# A minibinder for the flavin prenyltransferase UbiX

Let's begin with a tyrosine. It sits on a helix of our target, the flavin prenyltransferase UbiX from Halobacteria, and a 93-residue minibinder gathers around it. Every structure and binding effect here is computed rather than measured.

The target: MKLIIGITGASGIQYGAALVRLLEQTDVESHLIISKNARYVMSIETDLQPSTIEERADVVHNPNDIGACIASGSFNFDGMIVCPCSMKTLGYMANGIGEGLIPRAADVCLKEGRDLLVVFRESPLSHTHVENMGKLSQAGAIVAPAAPGFYTDPESIDELIDEFAAKMLDRIGVEADELTRWEGH

The starting binder: SNDKYNILKDAYYQGGSVAMMEKVKDVVDFSKFTVEEVDILGKLLKEFKKLLGDDEEGQKFLFELVIKYIRGEITIEELLEKIKEYIEEVKNN

That tyrosine is target Tyr40, and the binder meets it with helix 2, helix 3 and the loop between them. We mutate only the binder. Each mutant is made from, and compared with, the best design so far, which we call the reference.

## Asp39 to Asn, Leu45 to Gln

On helix 3, Asp39 forms a salt bridge with target Arg39, and Leu45 rests against target Tyr40. Predicted affinity falls steeply. No reliable pose emerges, plausibly because a charge pair and a hydrophobic contact go together.

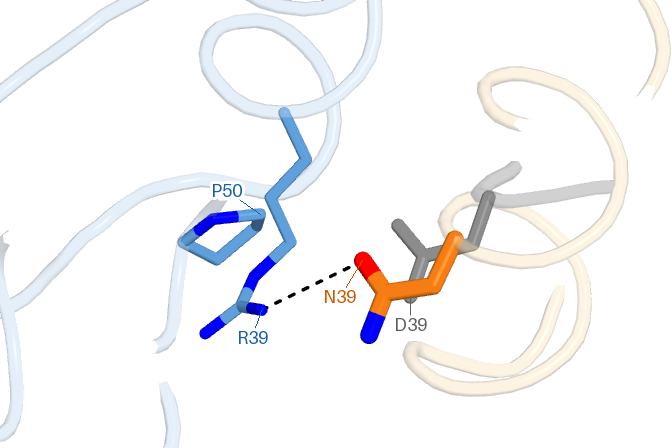
Asp39 to Asn near target Arg39 and Pro50, with the old side chain gray, the new one orange and target residues blue. Only one of the repeated predictions is pictured each time, with dashes for its possible hydrogen bonds; only those that persist from model to model count as bonds in the text.

## Asp39 to Leu, Leu41 to Asn

Here Asp39, the partner of target Arg39, changes alongside Leu41, which meets target Tyr40 from helix 3. This mutant ranks far lower. Its placement is uncertain, and either the lost charge or a polar amide beside the ring could be responsible.

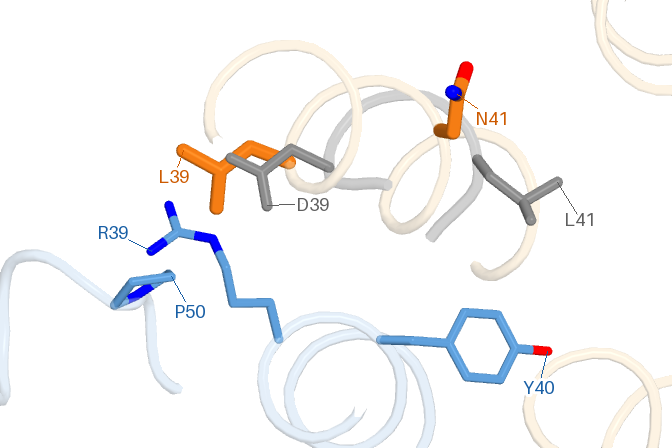
Asp39 to Leu and Leu41 to Asn, overlaid on the reference pose, with target Arg39, Tyr40 and Pro50.

## Leu45 to Met, Gln59 to Met

Leu45 touches target Tyr40, while Gln59, on helix 4, has no lasting target contact. The modelled interface improves, and this becomes the reference. Met45 stays against the ring, Met59 finds no steady partner, and binder Lys49 gains a hydrogen bond to the backbone of target Ile44. Flexible methionine may fit the ring better, though neither mutation is tested alone.

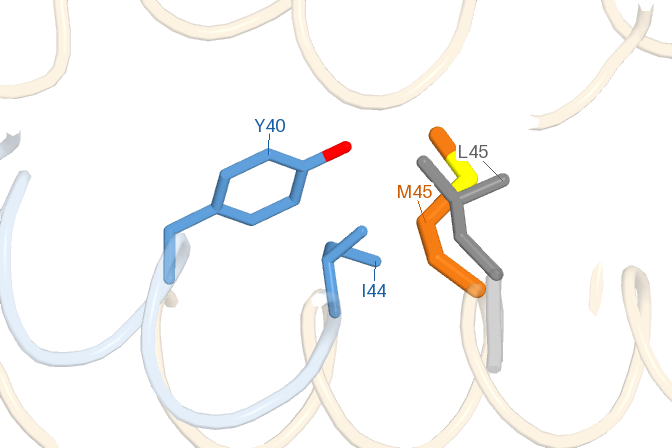
Leu45 to Met, with target Tyr40 and Ile44.

## Leu41 to Phe, Lys43 to Gln

Leu41 lies against target Tyr40, and nearby Lys43 only grazes target Ser43 and Gln49. Predicted affinity rises, so both mutations join the reference. The new residues keep those contacts, although binder Phe30 loses its hold on target Lys36. Aromatic packing by Phe41 is a plausible reason, but Gln43 may contribute.

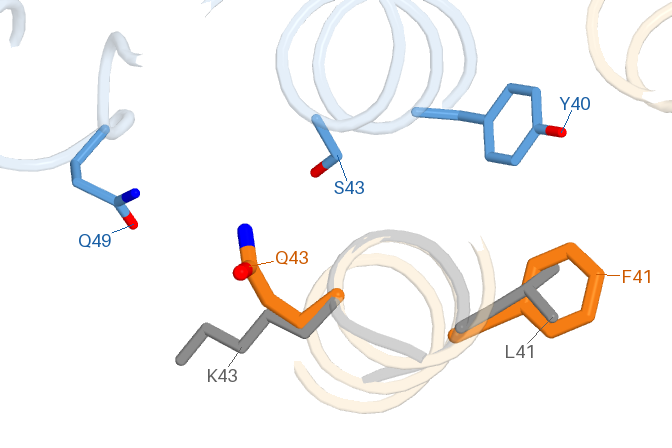
Leu41 to Phe and Lys43 to Gln, with target Tyr40, Ser43 and Gln49.

## Phe30 to Trp, Lys46 to Tyr

Phe30, in the loop, leans on target Asn37 and Tyr40. Lys46, on helix 3, pairs with target Asp47 and hydrogen-bonds to the backbone of target Thr46. The mutant is a poorer predicted binder. Trp30 keeps its partners and adds a backbone hydrogen bond to target Lys36, but Tyr46 offers only a hydrogen bond to Asp47, and binder Val38 leaves Tyr40. Lost charge or added bulk could explain it.

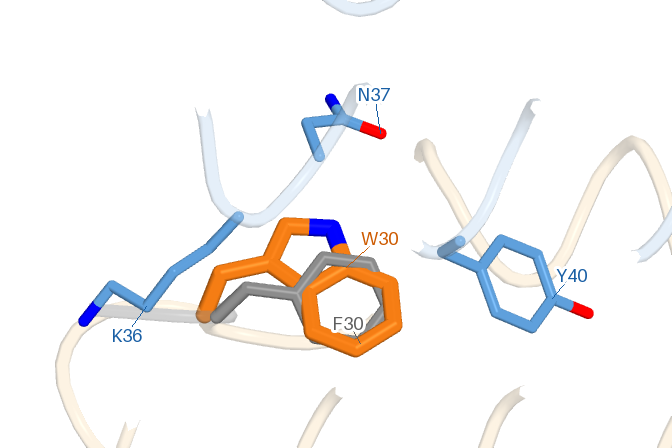
Phe30 to Trp, with target Lys36, Asn37 and Tyr40.

## Phe33 to Tyr, Asp39 to Gly

The backbone of loop residue Phe33 hydrogen-bonds to target Lys36, and Asp39 bridges to target Arg39. This pair comes out far behind in the prediction. Tyr33 preserves the bond, while Gly39 makes no stable contact. The missing salt bridge is a likely cause, and glycine may also loosen the helix.

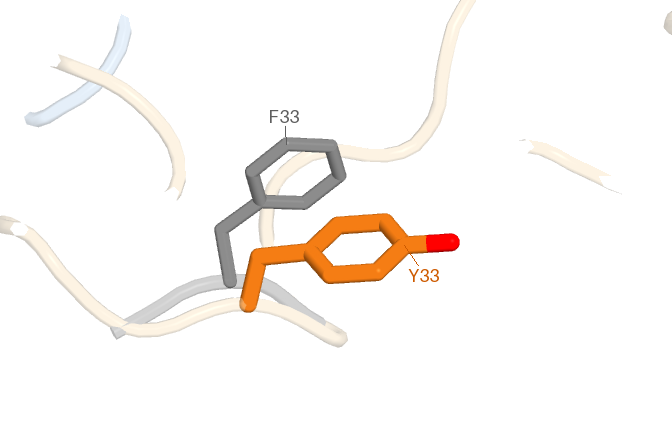
Phe33 to Tyr, with no target residue near enough to draw.

## Glu22 to Tyr, Val35 to Asp

Glu22, on helix 2, sits near another negative charge, target Glu45. Val35, on helix 3, touches target Lys36, Arg39 and Pro63. Predicted affinity is essentially unchanged, and the reference stays. Tyr22 contacts target Ala10, Ser11, Val41 and Glu45, bonding to the Ser11 backbone. Asp35 forms a salt bridge with Arg39 but gives up Lys36 and Pro63. Gains and losses may cancel.

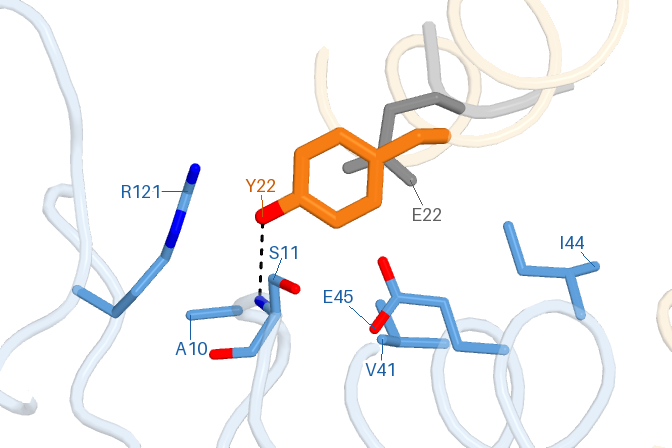
Glu22 to Tyr, with target residues including Ala10, Ser11, Val41 and Glu45.

## Glu22 to Ala, Gly42 to Phe

Glu22 neighbours target Glu45, while Gly42, on helix 3, just brushes target Tyr40, Ser43 and Ile44. The modelled interface deteriorates badly. No convincing pose remains, perhaps because a phenyl ring cannot fit where the helices approach so closely.

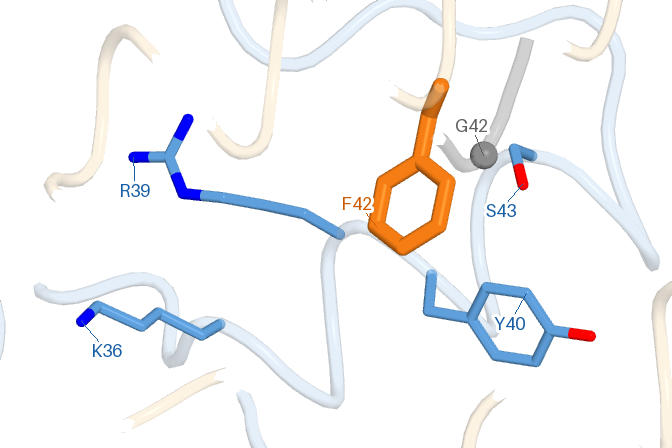
Gly42 to Phe, with target Lys36, Arg39, Tyr40 and Ser43.

## Lys25 to Phe, Phe41 to Leu

Lys25, on helix 2, lies along target Tyr40 and Val41, and Phe41 also meets Tyr40. Predicted affinity falls sharply. Both replacements keep the same partners, so the contacts don't explain the drop. It does fit the idea that phenylalanine at 41 matters.

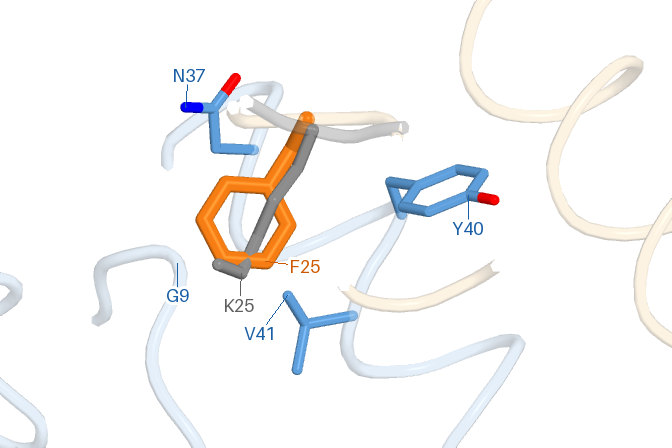
Lys25 to Phe, with target Gly9, Asn37, Tyr40 and Val41.

## Phe30 to His, Val35 to Tyr

Phe30 covers target Asn37 and Tyr40; Val35 meets target Lys36, Arg39 and Pro63. We get a much poorer predicted binder. Yet His30 hydrogen-bonds to Asn37 and still touches Tyr40, and Tyr35 adds a hydrogen bond to target Asn62. These bonds may not repay the cost of taking polar groups out of water.

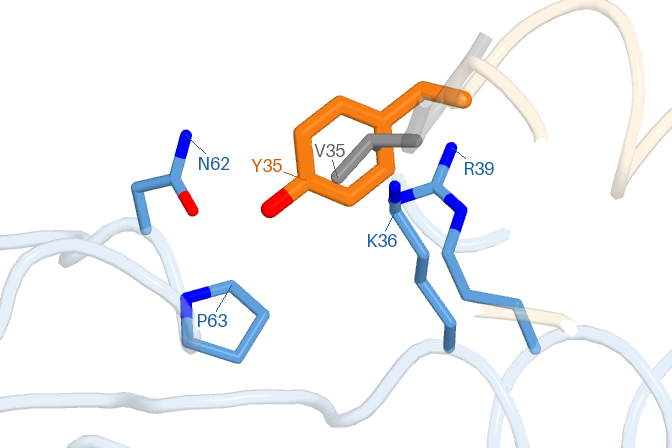
Val35 to Tyr, with target Lys36, Arg39, Asn62 and Pro63.

## Lys25 to Arg, Phe41 to Tyr

Both original residues flank target Tyr40, and Lys25 also reaches target Val41. Against the reference, the mutant ranks much lower. Both replacements still touch Tyr40, and Arg25 trades Val41 for a hydrogen bond to the backbone of target Gly9. Possibly the larger polar ends fit poorly around the ring.

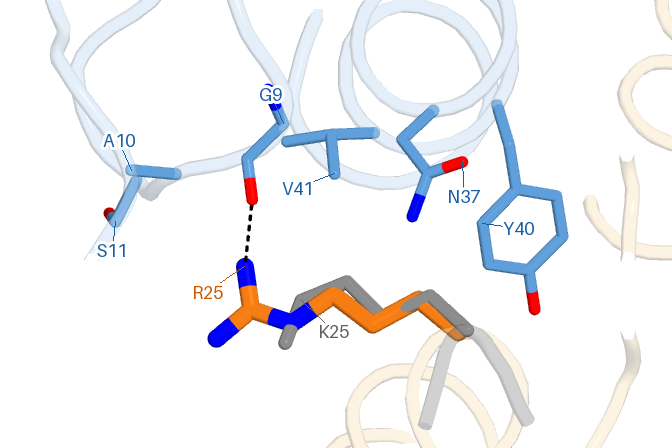
Lys25 to Arg, with target residues including Gly9, Tyr40 and Val41.

## Glu22 to Gln, Phe30 to Arg

Glu22 lies near target Glu45, and Phe30 against target Asn37 and Tyr40. In the prediction, this mutant comes out far behind. It has no dependable pose. Easing a repulsion should cost little, so suspicion falls on swapping a hydrophobic ring for a charge.

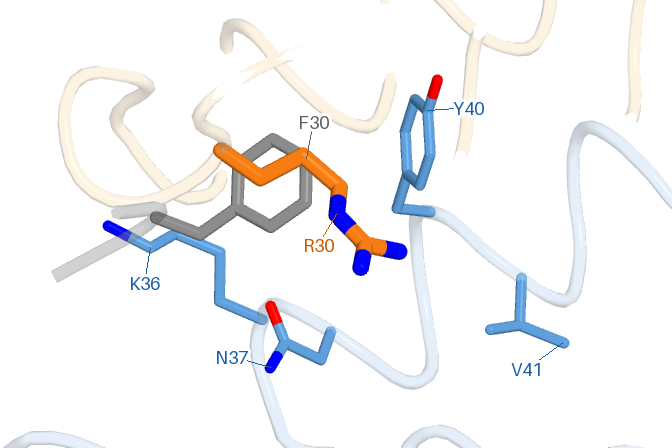
Phe30 to Arg, with target Lys36, Asn37, Tyr40 and Val41.

## Phe30 to Tyr, Val38 to Ile

Phe30 touches target Asn37 and Tyr40, and Val38, on helix 3, sits against target Lys36 and Tyr40. Predicted affinity falls a long way. Tyr30 adds contact with Lys36 and Ile38 with target Arg39, while binder Val35 loses Lys36. This corner may be too snug for even small additions.

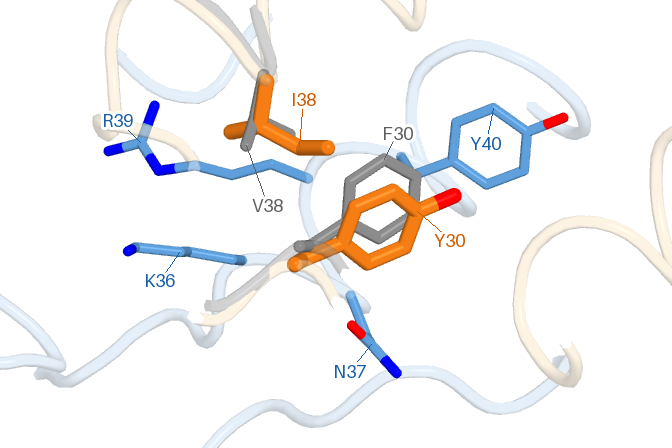
Phe30 to Tyr and Val38 to Ile, with target Lys36, Asn37, Arg39 and Tyr40.

## Val35 to Ile, Gly42 to Pro

Val35 rests on target Lys36, Arg39 and Pro63; Gly42 skims target Tyr40, Ser43 and Ile44. The modelled interface deteriorates severely. Ile35 keeps its partners and Pro42 presses on those glycine only skims, but binder Lys46 loses target Thr46 and Asp47, and binder Val38 leaves Tyr40. Proline probably distorts helix 3.

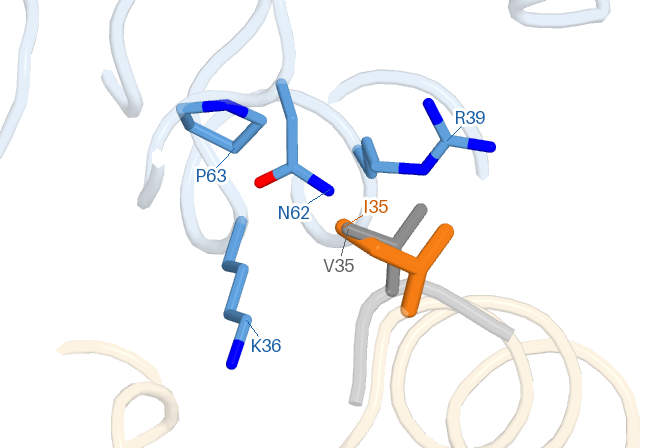
Val35 to Ile, with target Lys36, Arg39, Asn62 and Pro63.

## Lys46 to Ser, Lys49 to Tyr

On helix 3, Lys46 holds target Thr46 and Asp47, and Lys49 bonds to the backbone of target Ile44. This mutant ranks lower. Ser46 bonds instead to the backbone of target Ser43, and Tyr49 has no persistent partner. The lysines' reach and charge seem useful here.

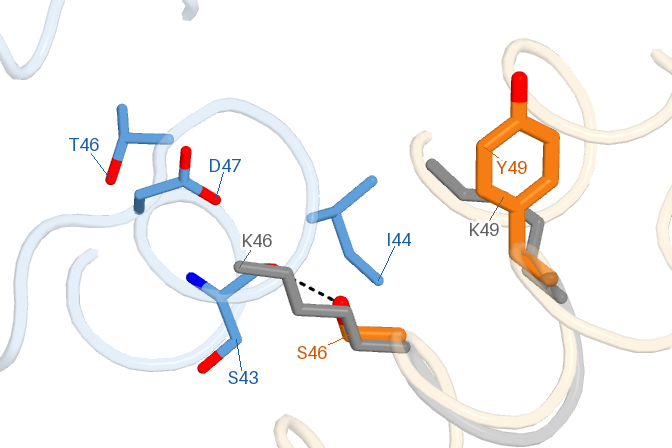
Lys46 to Ser and Lys49 to Tyr, with target Ser43, Ile44, Thr46 and Asp47.

## Lys25 to Ala, Phe33 to Ile

Lys25 spans target Tyr40 and Val41, while the Phe33 backbone bonds to target Lys36. Predicted affinity falls. Ile33 retains that bond; Ala25 keeps Tyr40 and makes a backbone hydrogen bond to target Asn37, but loses Val41. Lysine's long chain may be missed, or Phe33 may support the loop.

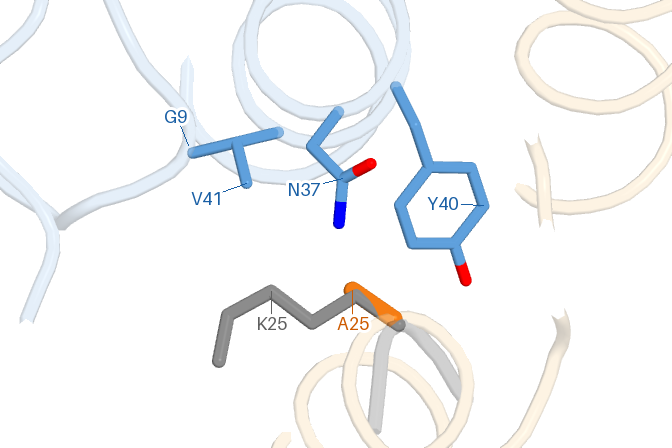
Lys25 to Ala, with target Gly9, Asn37, Tyr40 and Val41.

## What this target wants

The best design carries Leu41 to Phe, Lys43 to Gln, Leu45 to Met and Gln59 to Met. It ranks far higher than the start, with a confidently predicted interface.

Its sequence: SNDKYNILKDAYYQGGSVAMMEKVKDVVDFSKFTVEEVDIFGQLMKEFKKLLGDDEEGMKFLFELVIKYIRGEITIEELLEKIKEYIEEVKNN

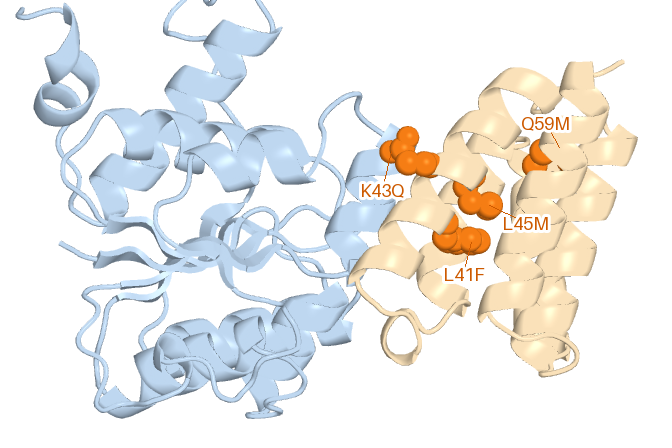
The final complex, target pale blue and binder pale orange, with side chains that differ from the start as orange spheres.

The predictions favor a close, largely hydrophobic collar around target Tyr40, built from binder Val24, Phe30, Val38, Phe41, Met45 and the long chain of Lys25, with compact Val35 nearby. Around it they favor complementary polar groups: binder Asp39 for target Arg39, binder Lys46 for target Asp47, and binder Lys49 for the backbone of target Ile44. Binder Met21 and Phe33 add backbone hydrogen bonds.

Because the mutations come in pairs, lessons about single positions are inferences. Still, the predictions argue against removing the binder's charge at 39 or 46, putting bulk or proline at 42, or making 30 larger or more polar. They favor preserving the fit around the tyrosine over simply adding hydrogen bonds.